Nanobody variants against the ribonuclease VapC

The target, a bacterial VapC ribonuclease: MTSGLLDTSVVIDWHDPAVVAALPDEMAISAITAAELAAGPLLATTPIEAAKRQARLQEVESRLEPIPFDGAAVRSYGLIVAAVVREGRNPRSRFANLLIAATAHANRLDLYSRNTEDFSGLQTLIRVVAV

The starting nanobody: EVKLVESGGGLVQPGGSLRLSCAASGFTFGDAAMAWYRQTPGKQRDLVADISSVGVIAYGDSVKGRFTISRDNTKNTVYLQMNSLKPEDTAVYYCTAQEPGANPYWVHGVSWGQGTQVTVSS

Predicted structure:
């Protein structure tokens, strides 16, 4: 039985058969991913795309509540930032991704992503699974 | 063990209608999200329609306005009413179920039925 935290890239595509085949046995999302999904319909450039994003948001909201960004995630974020700075990188350039990573770390979850390069340098703290 | 058995597929002329059924067992049907996917020859599976345990519905772009998903929790069955069928609707249609996890933060992976063939041709 595998458990994992899905980043936004995975959730957007979770009906794609290749994505479905790579998902863990049970899954959760972060509050940051929920916020990104909620913004999606408002940022769409066409009515068709806005409707598609709205349908995805409703689908996700009907299935689960996002894991809150709580005190444990705050402490994990500190460790995440330390690792990014140790690598000589600017944590501000990946702010949302680092908050998602902090959620995964605090909950001892593997992080599932279609864009694993967004989490480079964090391999000592979290396992990032390519989807 | 989750079982999903699709029925109601067949051959139909363009402009026609079909109603698919998916009989479900082996889980608490009323708690699960149910969906229909389809796979056209040579293509990936696409979402057709999704219905949550509380009745929230989403449709794929190409079927909106023509197809209607519904569920009957007393019969543990999900339906897909397909109207105004077009040749491009020809596909294998799969029923899926997704169960909630132990608490609201978690959802289990998707369970798939065996599929039923729908063919729309003159």
């Amino acid at each position: 039985m595998t458990s994992g935290l899905l980043d936004t890239s995975v959730v957007i595509d979770w009906h794609d058969p290749a994505v479905v085949a790579a998902l863990p046995d049970e899954m959760a999302i972060s509050a940051i991913t929920a916020a990104e999904l909620a913004a999606g319909p408002l940022l769409a450039t066409t009515p068709i795309e806005a409707a598609k994003r709205q349908a995805r948001l409703q689908e996700v909201e009907s299935r689960l509540e996002p894991i809150p960004f709580d005190g444990a995630a705050v402490r994990s974020y500190g460790l995440i930032v330390a690792a990014v700075v140790r690598e000589g990188r600017n944590p501000r350039s990946r702010f949302a991704n680092l908050l998602i990573a902090a959620t995964a770390h605090a909950n001892r979850l593997d992080l599932y992503s279609r864009n694993t390069e967004d989490f480079s340098g964090l391999q000592t703290l979290i396992r990032v699974v390519a989807v | 063990e989750v079982k999903l058995v699709e029925s109601g597929g067949g051959l139909v002329q363009p402009g026609g209608s079909l109603r698919l059924s998916c009989a479900a067992s082996g889980f608490t049907f009323g708690d699960a999200a149910m969906a229909w996917y389809r796979q056209t020859p040579g293509k990936q599976r696409d979402l057709v329609a999704d219905i949550s345990s509380v009745g929230v519905i989403a449709y794929g772009d190409s079927v909106k306005g023509r197809f209607t998903i519904s569920r009957d929790n007393t019969k543990n069955t999900v339906y897909l009413q397909m109207n105004s069928l077009k040749p491009e609707d020809t596909a294998v249609y799969y029923c899926t179920a997704q169960e909630p996890g132990a608490n609201p933060y978690w959802v289990h992976g998707v369970s798939w039925g065996q599929g039923t063939q729908v063919t729309v041709s003159s």

The site on VapC takes in His15, a helix bearing Pro17 and Val20, the loop and strand from Leu23 to Ala28, and a helix that runs through Glu59 and Arg63 into the loop from Leu64 to Pro68. The binder meets it with its CDRs and several framework residues. Numbering is sequential along each chain and follows no antibody scheme. All structures and binding outcomes here are computed, not measured. Each mutant is compared with the template, the best design up to that point.

The first mutant carries D50I. The binder's Asp50, in CDR2, forms a salt bridge with target Arg63 while lying near the like-charged Glu59. Grafting this swap onto the template is predicted to loosen its grip greatly. No reliable pose emerges, plausibly because isoleucine offers the arginine no charged partner.

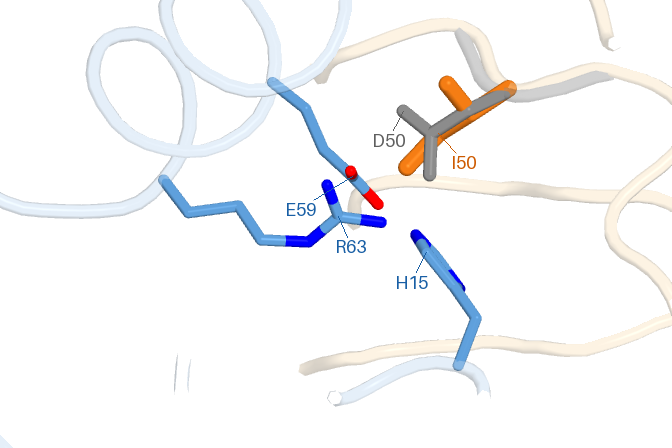
D50I is laid onto the template's pose near target His15, Glu59 and Arg63, with the old side chain gray, the new one orange and target residues blue. Here and below, any dashes link polar atoms that lie close in one sampled model; the text follows the consensus of the predictions, so the two can differ.

V56M and V107Y come together. The binder's Val56, in CDR2, touches target Gln58, while its Val107, in CDR3, rests on target Met27 and Leu64 and shares a backbone hydrogen bond with Met27. Predicted affinity after these swaps is sharply reduced. The complex cannot be modelled with confidence, and either larger side chain might crowd the interface.

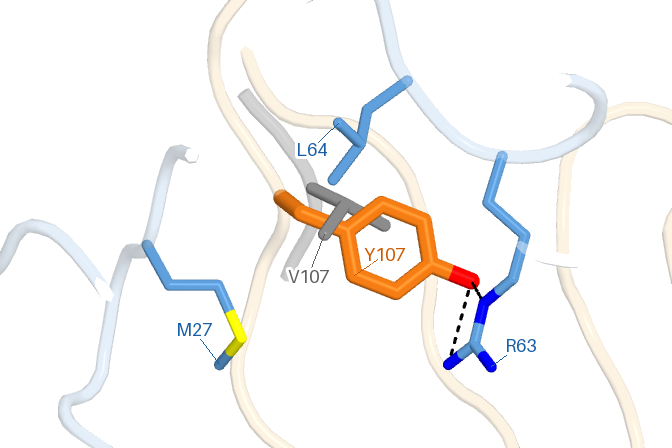
V107Y is shown with target Met27, Arg63 and Leu64.

D50E lengthens the binder acid that pairs with target Arg63. The modelled effect is a looser hold. Glu50 keeps the salt bridge and no longer sits close to target Glu59, so the contacts do not explain the loss. A more flexible side chain may cost more to hold in place.

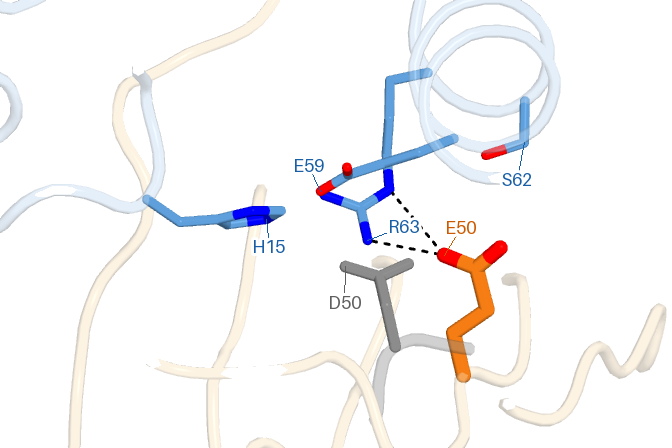
D50E is shown among target His15, Glu59, Ser62 and Arg63.

D50Y and Q98D replace two binder partners of target Arg63, the salt-bridging Asp50 and the hydrogen-bonding Gln98 of CDR3. In this mutant, the computed bond is far weaker than in the template. No dependable pose results. Disturbing the arginine's polar partners is a likely cause, though the swaps cannot be separated.

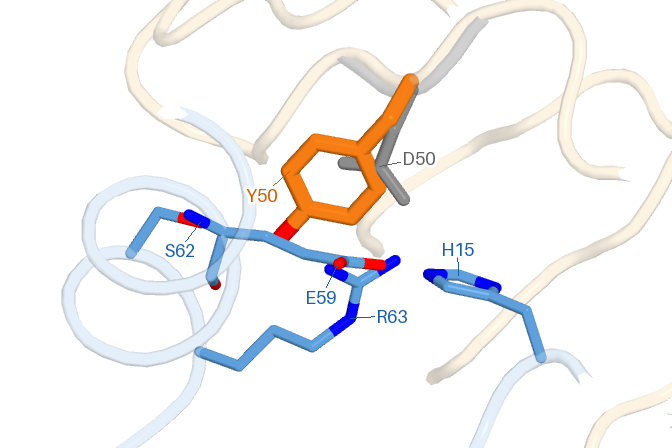
D50Y is laid onto the template's pose beside target His15, Glu59, Ser62 and Arg63.

D50R reverses the binder's charge opposite target Glu59 and Arg63. Under this swap, predicted affinity drops steeply. The binder's placement is uncertain, but repulsion from Arg63 probably outweighs any attraction to Glu59.

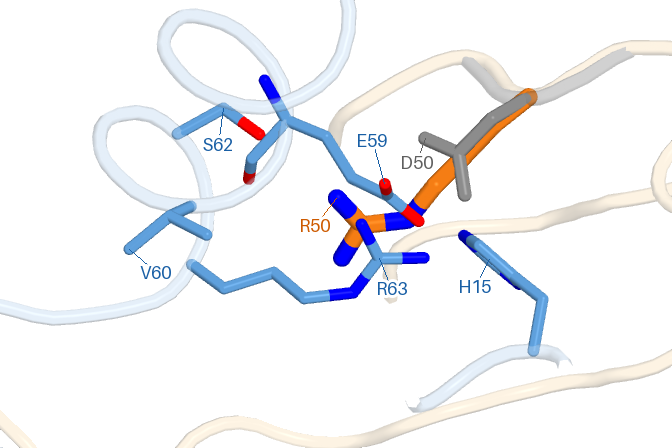
D50R is laid onto the template's pose near target His15, Glu59 and Arg63.

D50R is next paired with V56L, which enlarges the binder residue touching target Gln58. Adding both to the template greatly loosens its predicted grip. Again there is no trustworthy pose. Since D50R alone does comparable harm, little can be said about the leucine.

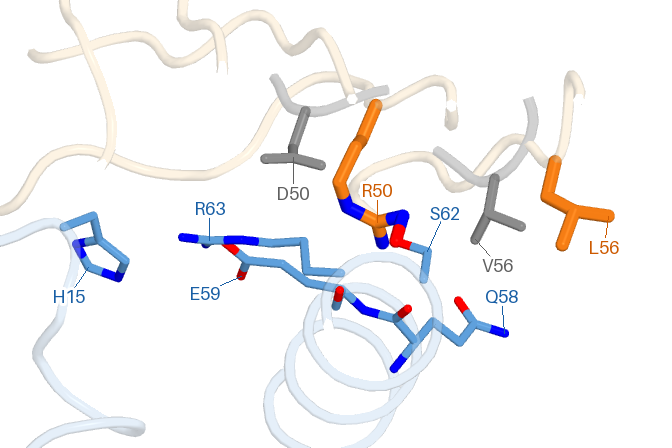
D50R and V56L are shown with target Gln58, Glu59 and Arg63.

D50E, opposite target Arg63, is now combined with P104Q. The binder's Pro104, in CDR3, lies against target Glu65, and their backbones share a hydrogen bond. Computed affinity after the pair is about unchanged. Gln104 keeps both contacts, and Glu50 bridges to target Arg63 while lying near Glu59. As D50E alone is unfavorable, the glutamine may compensate, though the contacts do not show how.

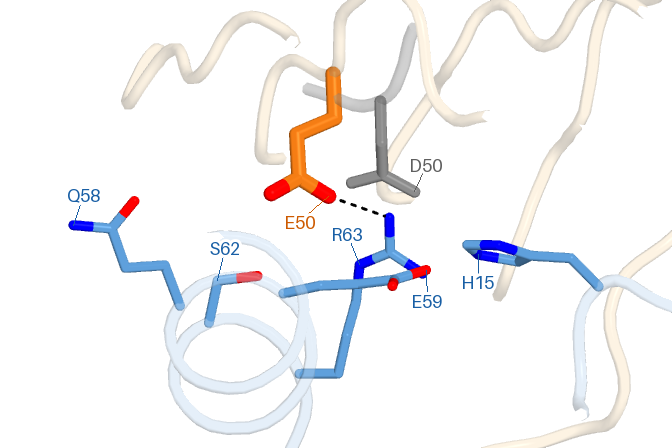
D50E appears beside target Gln58, Glu59, Ser62 and Arg63.

P104K and V107K put lysines where the binder touches target Glu65 and the nonpolar pair Met27 and Leu64. The expected effect is a much looser hold. No clear pose is found. Burying a charge at binder position 107 is a plausible cause, but neither swap is tested alone.

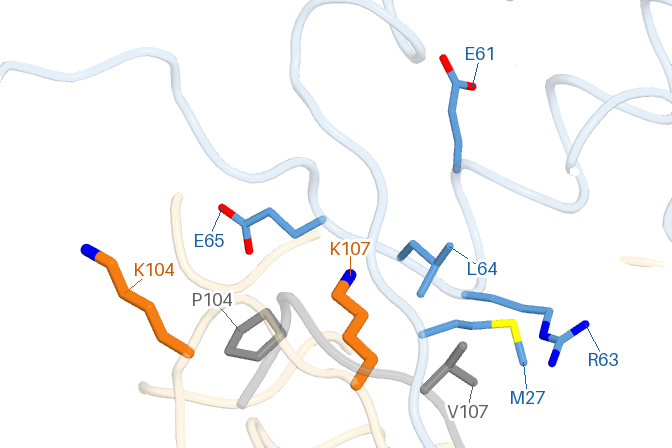
V107K and P104K are shown with target Met27, Arg63, Leu64 and Glu65.

G109K adds a side chain to the binder's Gly109, a CDR3 residue whose only contact is a backbone hydrogen bond with target Asp25. In this mutant, the predicted bond with VapC is stronger than in the template. Lys109 keeps the hydrogen bond, lies against target Leu23, Asp25 and Met27, and forms a salt bridge with Asp25. The binder's Trp106 also reaches target Gly4. The gain may come from a polar side chain covering more of this loop, with charge a possible help. G109K is carried forward.

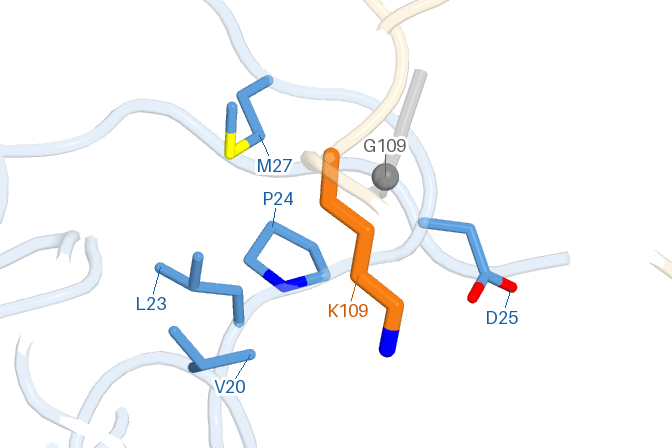
G109K is shown beside target Leu23, Pro24, Asp25 and Met27.

Y105F removes the hydroxyl from the binder's Tyr105, a CDR3 residue lying along target Glu65 to Pro68, while K109L replaces the lysine paired with target Asp25. Under these swaps, modelled affinity falls sharply. The pose is unresolved. Both swaps remove a polar group near a target acid, and either loss could matter.

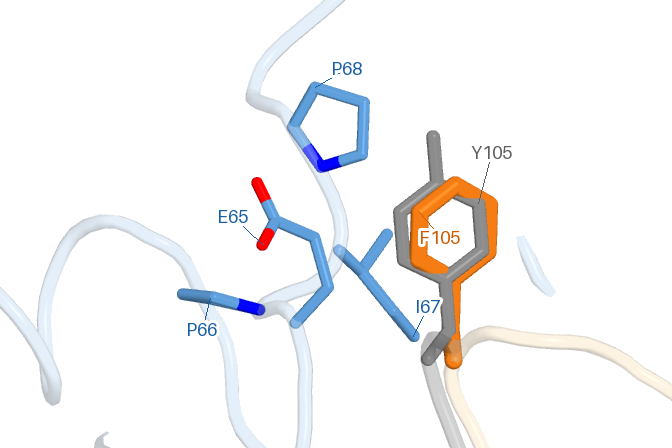
Y105F is shown against target Glu65, Pro66, Ile67 and Pro68.

V107F and H108K alter neighbors in CDR3, where the binder's Val107 touches target Met27 and Leu64 and its His108 touches target Glu26. Grafting the pair onto the template improves its predicted grip. Phe107 keeps the backbone bond to target Met27 and rests on Arg63 and Leu64, whereas Lys108 only grazes the target. Elsewhere, binder Gln44 meets target Pro17 and binder Ser52 hydrogen-bonds to target Ser62, while binder Ala33 and Trp106 lose touch with target Arg63 and Gly4, respectively. The ring's packing or the positive charge near target Asp25 and Glu26 could be responsible. Both swaps join the template.

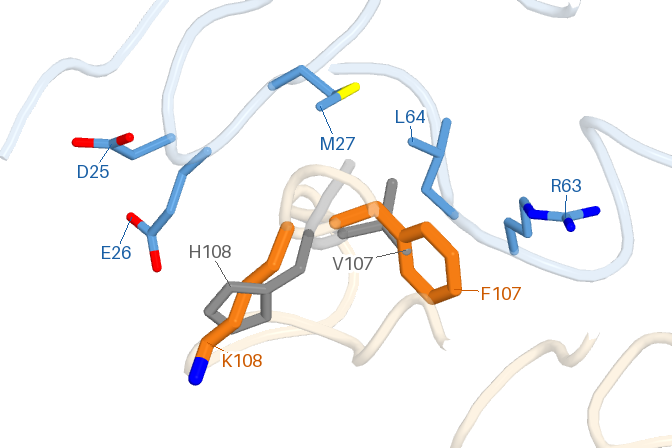
V107F and H108K are shown with target Asp25, Glu26, Met27, Arg63 and Leu64.

W106V shrinks the binder's Trp106, a CDR3 residue spread over target strand residues Ser3, Glu26, Met27, Ala28 and Leu109. Predicted affinity after the swap is greatly reduced. Val106 scarcely reaches target Met27, and the binder shifts, losing framework packing against target His15 and Pro17 while its Phe107 meets target Trp14. Valine alone seems unable to replace the broad indole ring.

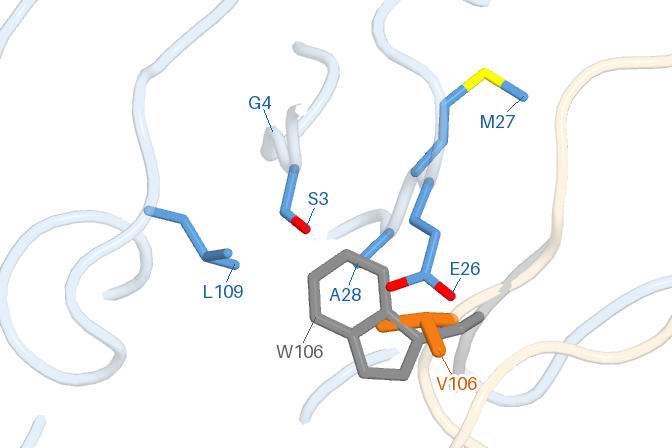
W106V is shown with target Ser3, Glu26, Met27, Ala28 and Leu109.

A58V enlarges the binder's Ala58, a CDR2 residue with no consistent target contact. The computed effect is a tighter hold. Val58 now rests against target Glu59, suggesting that its extra methyl groups fill a gap beside the helix. The template takes on A58V.

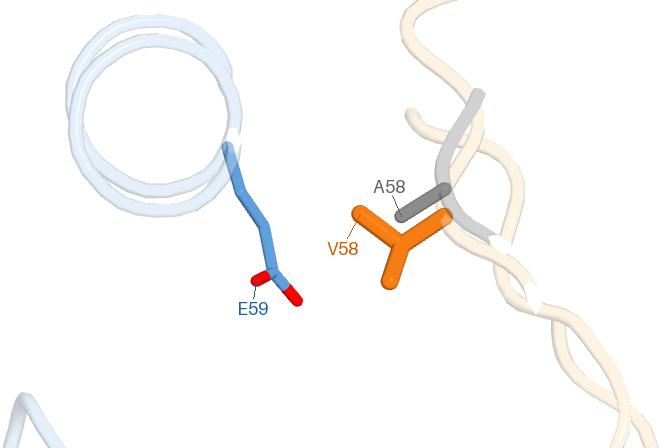
A58V is shown next to target Glu59.

Y105R replaces the binder ring lying along target Glu65 to Pro68, and K109D reverses the charge paired with target Asp25. In this mutant, the predicted bond is about as strong as in the template, which stays as it is. Arg105 touches only target Ile67 and Pro68. Asp109 keeps the backbone bond and the packing against target Pro24 and Asp25, despite facing a like charge. The salt bridge thus appears dispensable, unless the arginine makes up for it.

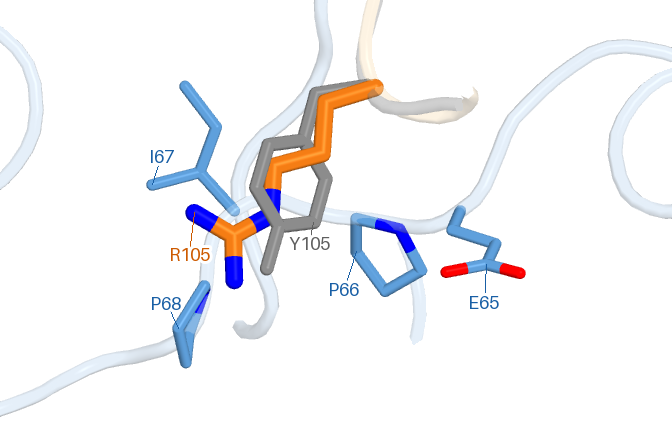
Y105R is shown along target Glu65, Pro66, Ile67 and Pro68.

W106L puts leucine in place of the binder tryptophan covering the target's strands. Under this swap, expected affinity goes down sharply. Leu106 touches target Glu26 and Met27 but misses Ser3, Ala28 and Leu109. Other contacts rearrange, with binder Ala102 gaining a hydrogen bond to target Glu26 and binder Val56 leaving target Gln58. As with valine, the lost coverage seems to go uncompensated.

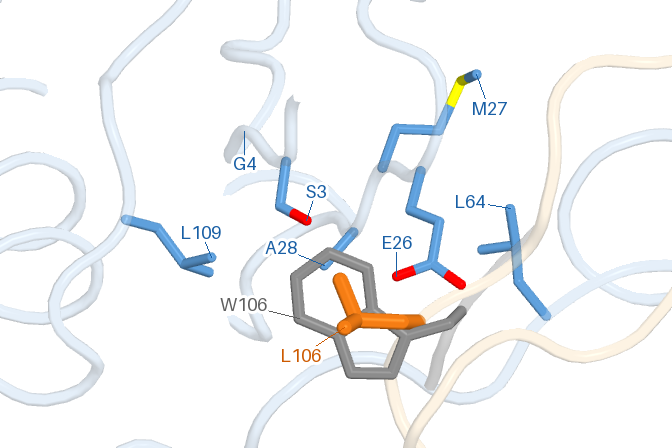
W106L is shown among target Ser3, Glu26, Met27, Ala28 and Leu109.

F107V restores valine where the binder's Phe107 touches target Arg63 and bonds to the Met27 backbone, and V110I extends a CDR3 residue with no lasting target contact. Bringing both into the template improves its modelled grip. Val107 keeps the backbone bond and settles on target Met27 and Leu64, while Ile110 reaches target Val20. That new hydrophobic contact may help, though neither swap is isolated. Both are kept.

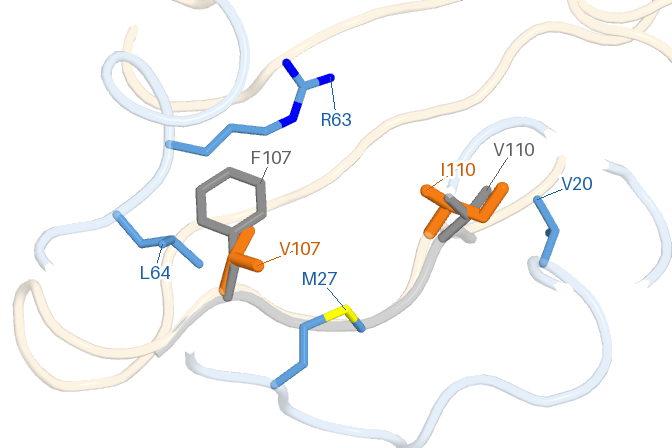
F107V and V110I are shown with target Val20, Met27, Arg63 and Leu64.

W106I and V107L replace the binder's tryptophan on the target strands and its valine on target Met27 and Leu64. Predicted affinity after the pair is essentially unchanged, and the template stands. Ile106 touches only target Glu26, but Leu107 keeps the backbone bond and contacts target Trp14, Met27, Arg63 and Leu64. The leucine's broader packing may offset the missing ring.

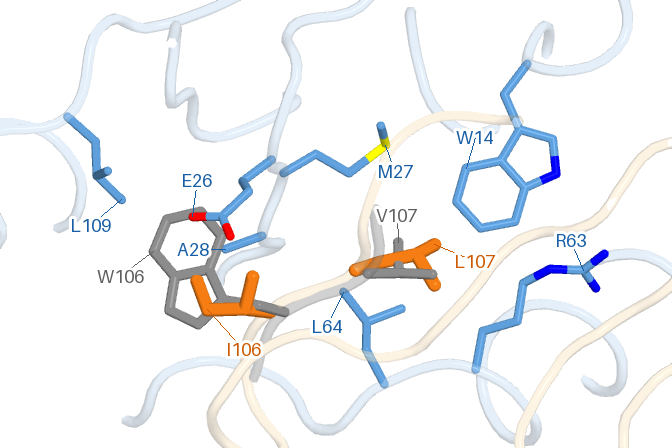
V107L and W106I are shown with target Trp14, Glu26, Met27, Arg63 and Leu64.

P104R and I110R place arginines where the binder touches target Glu65 and Val20. Under these swaps, computed affinity holds roughly steady, and neither is kept. Arg104 retains the backbone bond and adds a salt bridge to target Glu65, and binder Lys109 regains one with target Asp25. Arg110, however, leaves target Val20 and lies near the like-charged Arg63. Gains and losses may cancel.

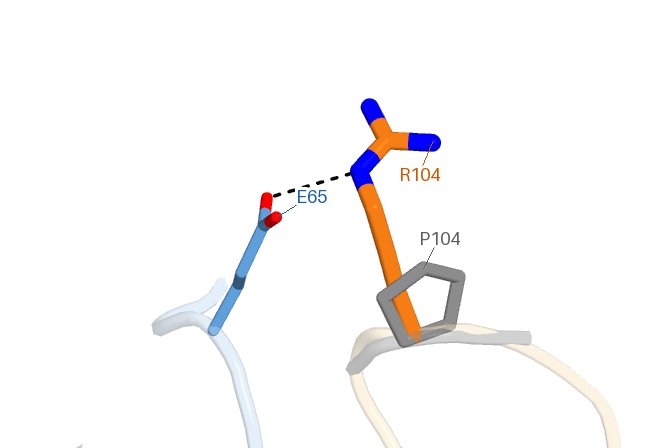
P104R is shown beside target Glu65.

The best design overall carries A58V, H108K, G109K and V110I: EVKLVESGGGLVQPGGSLRLSCAASGFTFGDAAMAWYRQTPGKQRDLVADISSVGVIVYGDSVKGRFTISRDNTKNTVYLQMNSLKPEDTAVYYCTAQEPGANPYWVKKISWGQGTQVTVSS

It is predicted to bind far better than the start, and its interface is modelled with confidence.

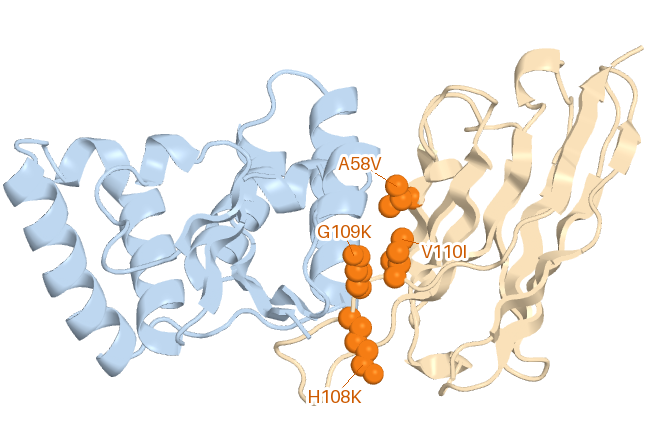
The final complex is shown with the target pale blue, the binder pale orange and the side chains that differ from the start as orange spheres.

The predictions favor a binder that meets target Arg63 with a short acid, Asp50, backed by a hydrogen bond from Gln98. Small hydrophobic side chains at binder positions 56 and 58 suit the same helix. In the best design, framework Tyr37 and Leu47 hold target His15, framework Gln44 touches target Pro17, and framework Asp61 pairs with target Lys52.

In CDR3, they favor backbone hydrogen bonds from positions 104, 107 and 109 to target Glu65, Met27 and Asp25. Around these, the binder does best with Tyr105 along the target loop, Trp106 across the strands, an aliphatic residue at 107 and Ile110 against target Val20. Lysine beats glycine at binder position 109, although its salt bridge is absent from the best design's model, and the contribution of binder Lys108 is never isolated.

The predictions argue against removing or reversing the charge of binder Asp50, and against shrinking Trp106 alone, since a smaller residue there is tolerated only alongside Leu107. Tyrosine or lysine at binder position 107 and the pairing of Y105F with K109L also merit caution, though that evidence comes entirely from double mutants.